Antibody substitutions against an arylsulfate sulfotransferase

The target is arylsulfate sulfotransferase from Stutzerimonas balearica, or possibly one domain of it. The site is largely helical and mixes hydrophobic side chains with charged ones.

Target sequence: MCNLYSSTDPSLYEHQTRSIRLQGAVTSVRLEREFWSILEEIAAGEGYGVPQFINQLYSEVILRRGEVGNLASLLRVVCTVYLTHGRQSARTLELLAMPARQRRGAASNAQA

Starting antibody Fv: VH: QVQLQQSAAELARPGASVKMSCKASGYPFGFYSMHWIKQRPGQGLEWIGYISLINDDTEYNQKFRDKTTLTADKSSSTAYMQLSSLTSEDSAVYYCARMPPLLSSFRYWGQGTLVTVSA VL: QAVVTQESALTTSPGETVTLTCRSSTGAVADGHLVNWVQEKPDHLFTGLIGGTSNRLPGVPARFSGSLIGDKAALTITGAQTEDEAIYFCALEYKGIVVFGGGTKLTVL

Predicted complex (target, then binder):
């Protein structure tokens, strides 16, 4: 447990700052590199670029709640929701798209 | 590549029930919500309700709550709507439309299922 | 309970700017509502144009825009084209409940 966490490649939690235009103002958003990769995956699933996805999400939160308190925190939570529900469903879709022979080939041979 | 393929047209008598399907492909079905919408000829759209596939929660327009039942089968990526106690007012085209959980977007719609209720 | 009202029909010409509106019977659209705009073309072909009140969905031509004007939602087509002849519906979402407008038939002559 401790060795796994302490051996994590530093590049996974290296910060990356991107400038995003939100409602006419340029905002800097600093996230760990892994979160940017997850946001790219989420946005691509809807046919969006990351700036476009963030803009729509931001505007919807403003319309529903009147403000966005901490955009970076919101984006990390969005990524967590996606990892819990969306990626698992996407993985299931990928498995269903594989030929059945490939999914069970080695196991079938072992049973015989 | 997102597709919503709805089941064939239904012809039913008053008092009967029909159950129609909306088969989804090209996206992770269990992450999204499926909305259902009614369109009578020469009239606008009426929102019926949705089922959230993350947690199977449903929400209905009060007008349709005693008329409709929304269900889904995640293993077949298929959402269902059952209409009960049919009357001529239920003669319409019914659409499924996908809604993302993180964004408000009615981008993708099925082709519609025509229900005709006649005596 | 809420009734969502749209113009029943509008006529425009190629190259003109036209604005379609969407009003709620319960008050201003701005507070807590999200608006979708949907296009219906012949043979029941539905396509989303705008989500989240002002966000153009992927693949939608840049001439389409969504906004709030006063207490209404608006869909503006800047430089209308003949293929924009269609029926346009707004959908207002509030706390998970959705209400569609009656639709606007846009004619482009």
């Amino acid at each position: 447990m401790c060795n796994l966490y302490s051996s994590t490649d530093p590049s996974l939690y290296e910060h990356q700052t991107r400038s995003i235009r939100l409602q006419g103002a340029v905002t800097s958003v600093r996230l760990e590199r892994e979160f940017w990769s997850i946001l790219e995956e989420i946005a691509a699933g809807e046919g969006y670029g990351v700036p476009q996805f963030i803009n729509q999400l931001y505007s919807e939160v403003i319309l529903r709640r009147g403000e966005v308190g901490n955009l970076a925190s919101l984006l990390r939570v969005v990524c967590t929701v996606y990892l819990t529900h969306g990626r698992q469903s996407a993985r299931t879709l990928e498995l269903l798209a594989m030929p059945a022979r490939q999914r069970r080939g080695a196991a079938s041979n072992a049973q015989a | 590549q997102v597709q919503l393929q709805q089941s064939a047209a239904e012809l039913a008598r008053p008092g009967a029930s029909v159950k129609m399907s909306c088969k989804a492909s090209g996206y992770p079905f269990g992450f999204y919500s499926m909305h259902w919408i009614k369109q009578r000829p020469g009239q606008g759209l009426e929102w019926i309700g949705y089922i959230s596939l993350i947690n199977d929660d449903t929400e209905y327009n009060q007008k349709f709550r005693d008329k409709t039942t929304l269900t889904a089968d995640k293993s077949s990526s298929t959402a269902y709507m059952q209409l009960s106690s049919l009357t001529s007012e239920d003669s319409a085209v019914y659409y499924c439309a996908r809604m993302p959980p993180l964004l408000s977007s009615f981008r993708y719609w099925g082709q519609g299922t025509l229900v005709t209720v006649s005596a | 309970q809420a009734v969502v009202t749209q113009e029943s029909a509008l006529t425009t010409s190629p190259g003109e700017t036209v604005t379609l509106t969407c009003r709620s019977s319960t008050g201003a659209v701005a507070d807590g509502h999200l608006v979708n705009w949907v296009q219906e073309k012949p043979d029941h072909l539905f396509t989303g144009l705008i989500g989240g009140t002002s966000n153009r969905l992927p693949g939608v031509p840049a001439r389409f825009s969504g906004s709030l004007i006063g207490d209404k939602a608006a869909l503006t087509i800047t430089g209308a084209q003949t293929e924009d002849e269609a029926i346009y519906f707004c959908a207002l979402e509030y706390k998970g409940i959705v209400v569609f407008g009656g639709g606007t038939k846009l004619t482009v002559l």

All structures and binding effects described here are computed predictions, with no laboratory measurement behind them. Numbering is sequential along each chain, and binder residues are marked heavy or light.

In the starting design, heavy F31 rests on target Y82, H85 and G86, while heavy L102 and L103 in CDR-H3 cover target F53, Q56, L57 and V78. Salt bridges join heavy R98 to target E46 and light E93 to target R64. Each variant is made from the best design so far and is carried forward only where stated.

Heavy L102->F/heavy S104->K/light A30->Y, when placed in the starting design, shifts predicted binding unfavorably. Heavy F102 adds contact with target L57, but heavy K104 loses the backbone hydrogen bonds to target Q56 and E60 and sits near target R64. Light Y30 finds no lasting partner, and the binder moves. Repulsion between lysine and arginine is a plausible cause, though it is not isolated.

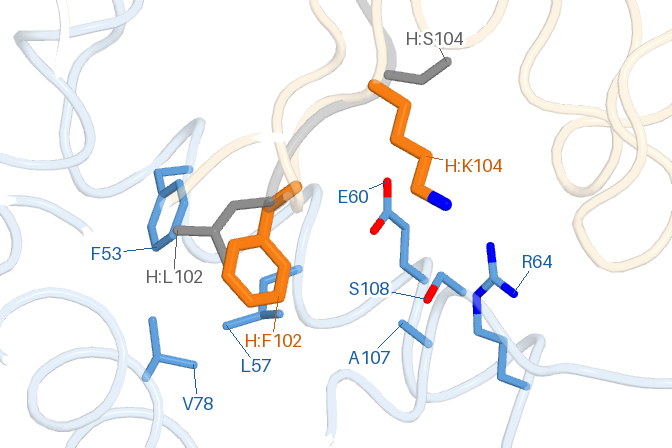
Heavy L102->F/heavy S104->K near target L57, E60, R64 and V78, with the old binder overlaid on the new pose, old side chains gray, new ones orange and target residues blue. Each close-up shows one of several predicted models, with close polar atoms joined by dashes; the discussion ignores those that don't recur across predictions.

The binder bearing heavy G30->V/heavy Y32->L/light D31->S is predicted to engage the target far less tightly than the starting design. It cannot be placed reliably, so its contacts are unknown. Of the replaced residues, only heavy Y32 has a substantial contact, packing against and hydrogen bonding to target E46, so losing that ring may contribute.

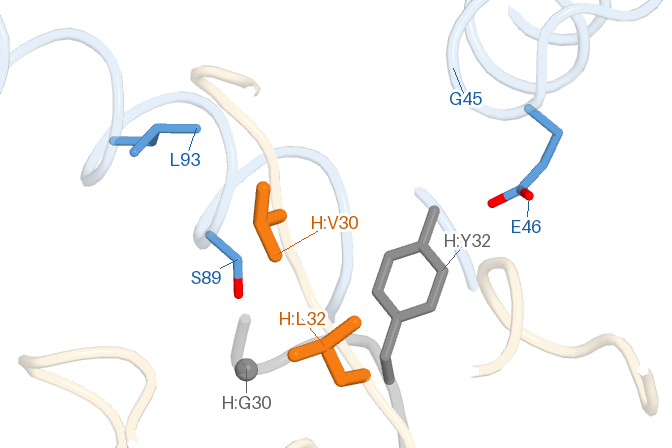
Heavy G30->V/heavy Y32->L, overlaid on the earlier pose near target G45, E46 and S89.

With heavy I54->Q, the modelled complex seems about as tightly bound. The pose shifts, but glutamine lies against target H85 as isoleucine does, suggesting that this CDR-H2 contact tolerates a polar side chain.

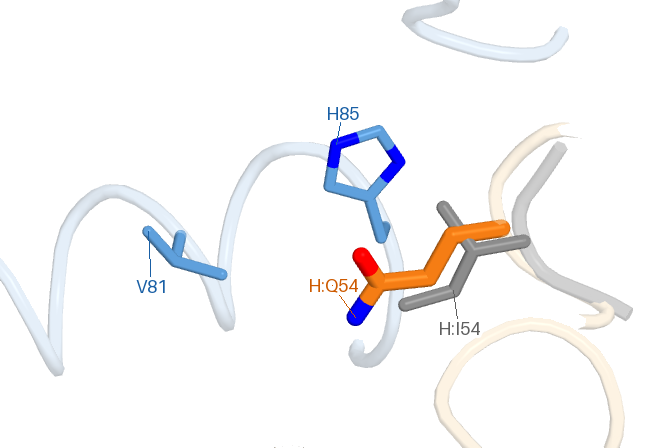
Heavy I54->Q beside target V81 and H85.

Heavy P28->T/heavy I54->V/heavy L103->F moves predicted binding in the unfavorable direction. Heavy T28 hydrogen bonds to target Y82, heavy V54 gains a backbone hydrogen bond to target H85, and heavy F103 extends leucine's contacts to target E46, Y48 and E60. Meanwhile the binder repositions, and heavy F31 leaves target H85 for I42. The added contacts do not explain the decline.

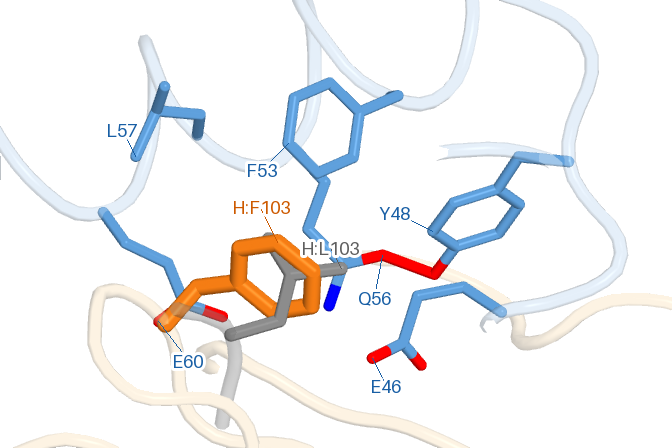
Heavy L103->F among target Y48, F53, Q56 and L57.

The binder bearing heavy F31->Y/light L34->I/light G51->H is predicted to engage the target more tightly than the starting design. Heavy Y31 keeps the old ring's contacts and adds target V81, while light I34 still meets target E60, L63 and R64. In the framework, light G51 only grazes target Q56, whereas histidine packs against Q56 and Y48 and hydrogen bonds to Y48, as a polar ring is suited to do. In the adjusted pose, heavy L102 takes over target L57 from heavy L103, and heavy S104 trades its bond to target Q56 for new ones to E60 and R64. No single substitution can be credited, and all three are carried forward in the best design so far.

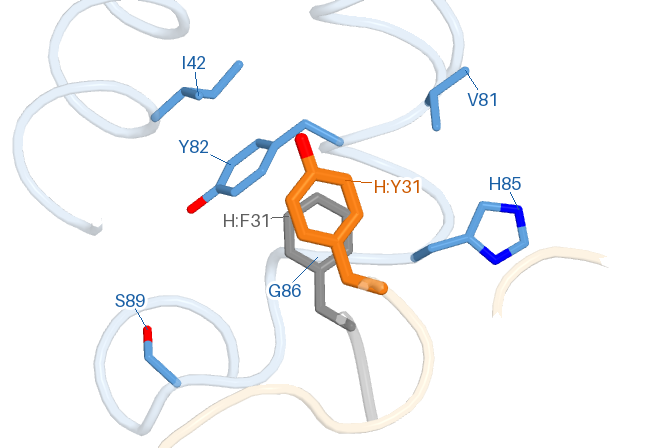
Heavy F31->Y beside target V81, Y82, H85 and G86.

With heavy L102->R, the modelled complex seems much more loosely bound. Leucine lies against target L57 and V78, and the arginine variant has no dependable placement. The likely reason is that this hydrophobic patch offers nothing to offset burying a charge.

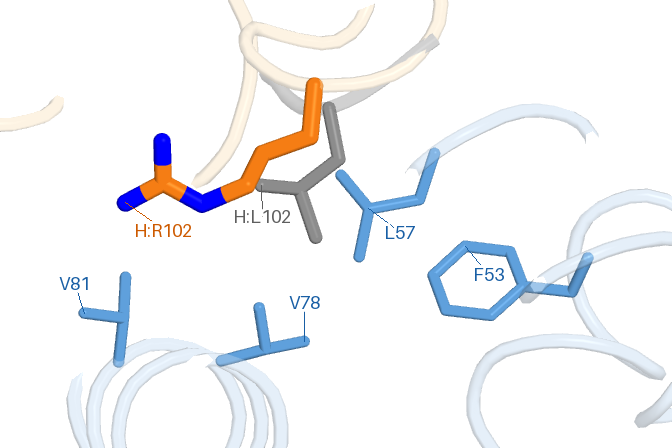
Heavy L102->R, overlaid on the earlier pose near target L57, V78 and V81.

Heavy L103->S/heavy S104->T/light G52->T, when placed in the best design so far, sharply weakens predicted binding. Heavy L103 packs against target Y48, F53 and Q56, but serine only brushes E60. Heavy T104 preserves the hydrogen bonds to target E60 and R64, and light T52 makes glancing contacts. The pose changes and light N55 loses its bond to target Q56. Lost hydrophobic bulk at heavy 103 is a reasonable but unproven explanation.

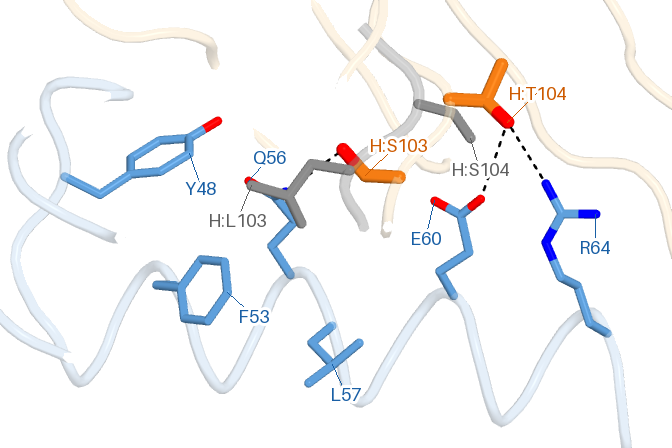
Heavy L103->S/heavy S104->T near target Y48, F53, E60 and R64.

The binder bearing heavy Y31->N is expected to engage the target far less tightly than the best design so far. Asparagine still meets target Y82 and H85 and hydrogen bonds to the backbone of G86, but it no longer reaches V81. Packing between heavy P100 and target E46 also goes. A new hydrogen bond apparently cannot replace the broad face of a ring here.

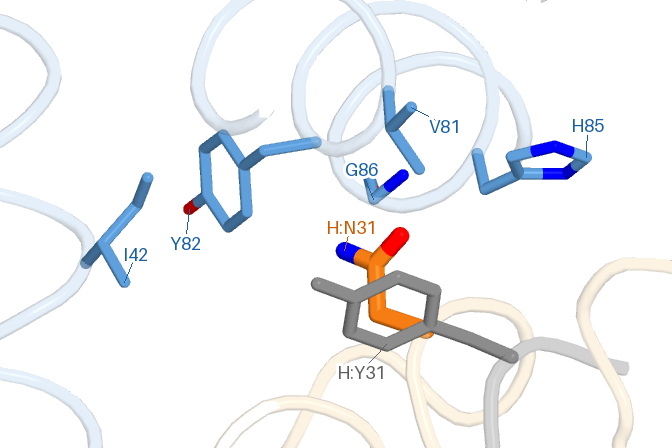
Heavy Y31->N beside target V81, Y82, H85 and G86.

With heavy G30->Q, the computed complex seems more loosely bound. Both residues merely skim target H85, while elsewhere light H51 stops packing against target Y48. The local contacts give no explanation, although glycine may permit a CDR-H1 shape that larger residues disfavor.

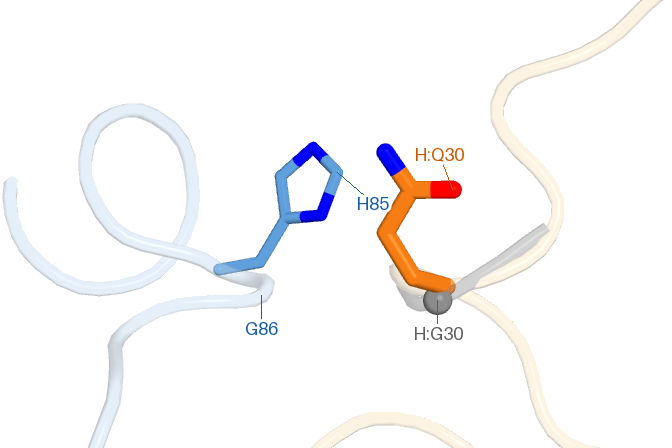
Heavy G30->Q near target H85 and G86, with the old binder overlaid on the new pose.

Heavy R98->F/heavy L102->I/heavy S104->G shifts predicted binding very unfavorably. No trustworthy pose emerges. Phenylalanine cannot form the salt bridge to target E46, glycine lacks the hydroxyl that bonds to target E60 and R64, and isoleucine changes the shape offered to target L57 and V78. Any of these could contribute.

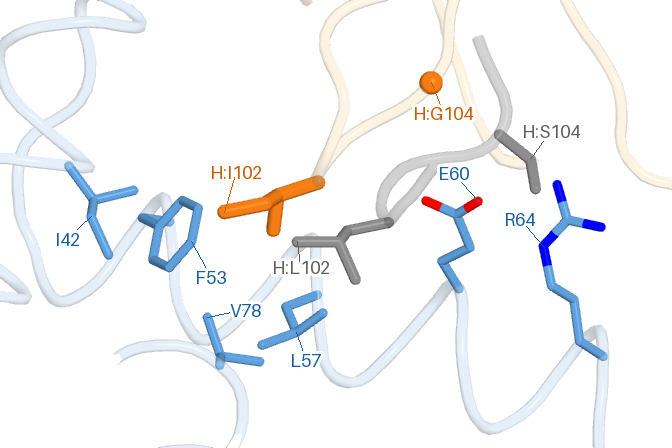
Heavy L102->I/heavy S104->G near target L57, E60, R64 and V78.

The binder bearing heavy Y31->S is predicted to hold the target far less tightly than the best design so far. Tyrosine's contacts with target V81, Y82, H85 and G86 shrink to a faint touch on H85. The binder shifts, and heavy P28 comes away from target G86. Serine is probably too small to cover this stretch of helix.

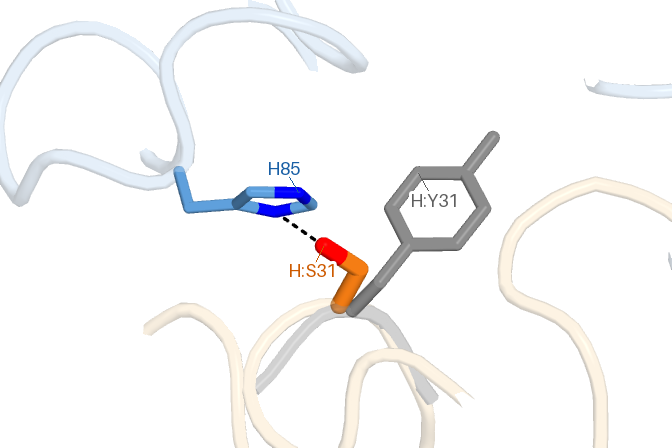
Heavy Y31->S near target H85, with the old binder overlaid on the new pose.

With heavy Y31->V, the modelled complex seems more loosely bound. Valine keeps target H85 and G86 but gives up V81 and Y82. The loss is milder than with asparagine or serine, suggesting that hydrophobic character helps but does not make up for the reach of a ring.

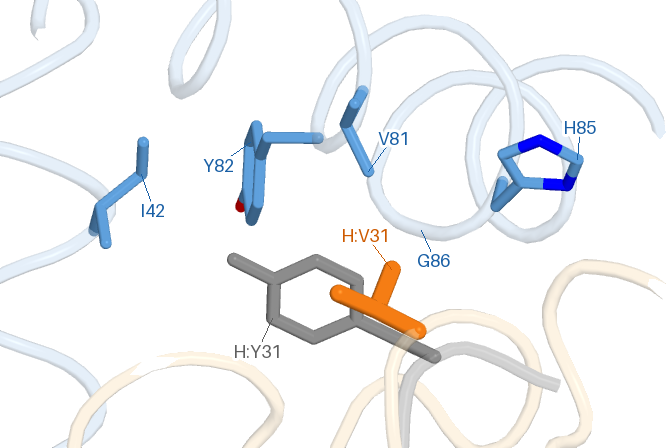
Heavy Y31->V beside target V81, Y82, H85 and G86.

Heavy R98->H/heavy L103->G/light H51->W, when placed in the best design so far, greatly weakens predicted binding. The variant has no reliable pose. Histidine is shorter than arginine and mostly neutral, making it a poor salt bridge partner for target E46. Glycine removes the side chain lying on target Y48, F53 and Q56, and tryptophan may crowd Y48. Their effects cannot be separated.

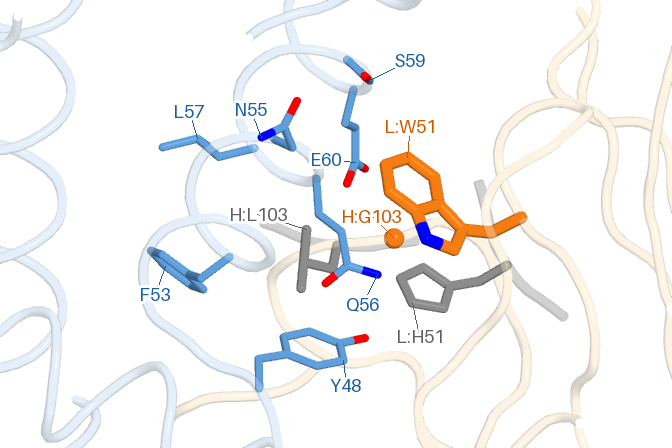
Light H51->W/heavy L103->G near target Y48, F53 and Q56.

The binder bearing light G32->W is expected to engage the target less tightly than the best design so far. This CDR-L1 glycine just reaches target L63, and tryptophan finds no stable contact at all. Light H51 gains a hydrogen bond to target Q56 but loses its packing on Y48, so the cost may be indirect.

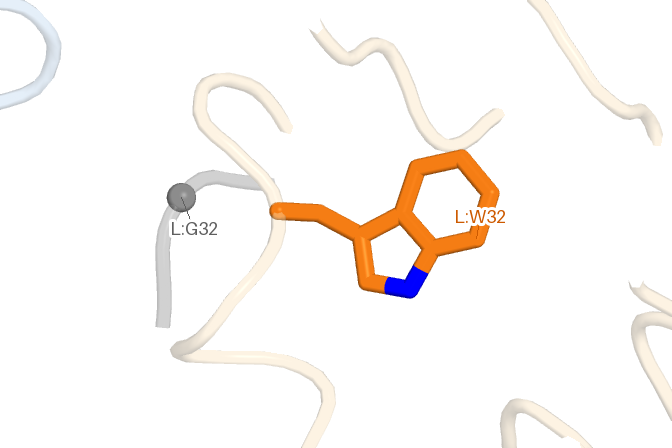
Light G32->W, with the old binder overlaid on the new pose and no target residue near enough to draw.

With heavy Y31->F/heavy Y32->F/light I34->L, the computed complex seems about as tightly bound. Heavy F31 retains target V81, Y82 and G86, heavy F32 packs against target E46 without the hydrogen bond, and light L34 keeps isoleucine's partners. Both tyrosine hydroxyls appear dispensable in this combination. Reversing two of the carried substitutions without loss hints that the third, light H51, matters, although the change at heavy 32 clouds that reading.

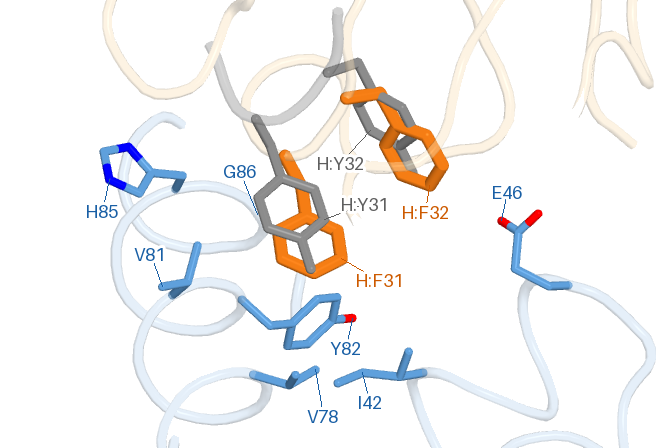
Heavy Y31->F/heavy Y32->F near target E46, V81, Y82 and G86.

Heavy Y31->F/heavy I54->V/light I34->L shifts predicted binding unfavorably. Heavy F31 leaves target H85 and G86 and picks up I42, heavy V54 adds target V81 and a backbone hydrogen bond to H85, and light L34 loses target E60. Heavy L102 also leaves target V78. In both variants with heavy V54, the ring at heavy 31 moves toward target I42 and the prediction worsens, which makes valine suspect without isolating it.

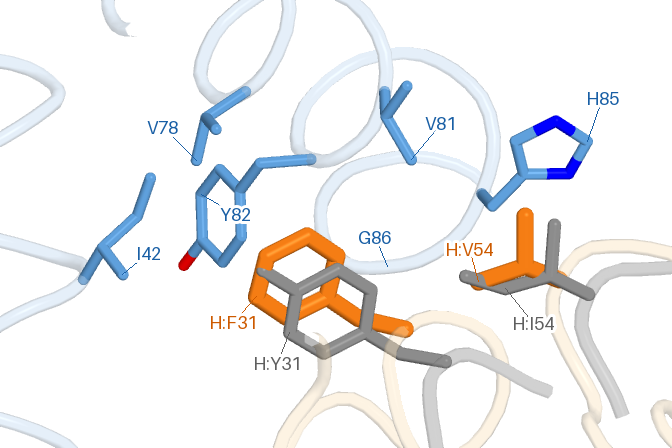
Heavy Y31->F/heavy I54->V near target I42, V81, Y82 and H85.

The binder bearing light L57->Y is predicted to engage the target less tightly than the best design so far. Either side chain at this CDR-L2 position only grazes target Y48. The losses fall in CDR-H3, where heavy L102 leaves target V78, heavy L103 trades target Y48 for L57, and heavy S104 loses a hydrogen bond to target E60. The larger residue may be disturbing that loop.

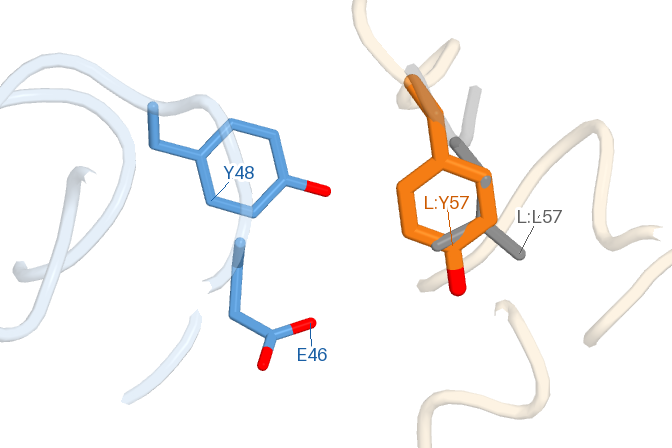
Light L57->Y near target E46 and Y48.

With heavy L102->F, the modelled complex seems more tightly bound. Phenylalanine keeps leucine's contacts with target L57 and V78 and extends to V81, probably covering the hydrophobic patch more fully. The substitution is carried forward. Its earlier appearance in a weaker variant probably reflects the accompanying substitutions or the different background.

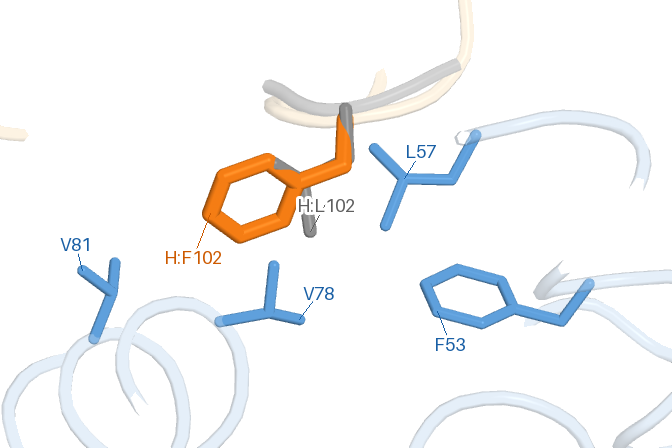
Heavy L102->F among target F53, L57, V78 and V81.

The best design overall carries heavy F31->Y/heavy L102->F/light L34->I/light G51->H. It is predicted to bind far better than the starting design, and its interface is modelled with moderate confidence.

Final sequence: VH: QVQLQQSAAELARPGASVKMSCKASGYPFGYYSMHWIKQRPGQGLEWIGYISLINDDTEYNQKFRDKTTLTADKSSSTAYMQLSSLTSEDSAVYYCARMPPFLSSFRYWGQGTLVTVSA VL: QAVVTQESALTTSPGETVTLTCRSSTGAVADGHIVNWVQEKPDHLFTGLIHGTSNRLPGVPARFSGSLIGDKAALTITGAQTEDEAIYFCALEYKGIVVFGGGTKLTVL

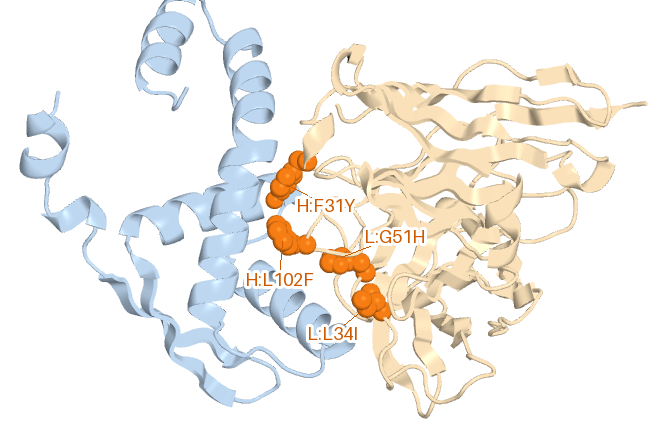
The whole final complex, with the target pale blue, the binder pale orange and side chains that differ from the start as orange spheres.

Against this target, the predictions favor aromatic rings at two positions: tyrosine, or in some settings phenylalanine, at heavy 31 along target V81, Y82, H85 and G86, and phenylalanine at heavy 102 over target L57, V78 and V81. Combined substitutions give less direct support for leucine at heavy 103 and histidine at light 51 around target Y48 and Q56, arginine at heavy 98 opposite target E46, and a small hydroxyl side chain at heavy 104 by target E60 and R64. Light 34 appears to accept either leucine or isoleucine against target L63. The salt bridge from light E93 to target R64 persists, though no variant tests it.

The predictions disfavor small or polar nonaromatic residues at heavy 31, positive charge at heavy 102 and probably heavy 104, and added bulk at the marginal positions heavy 30, light 32 and light 57. They favor a larger side chain where it extends hydrophobic packing while leaving the surrounding contacts in place.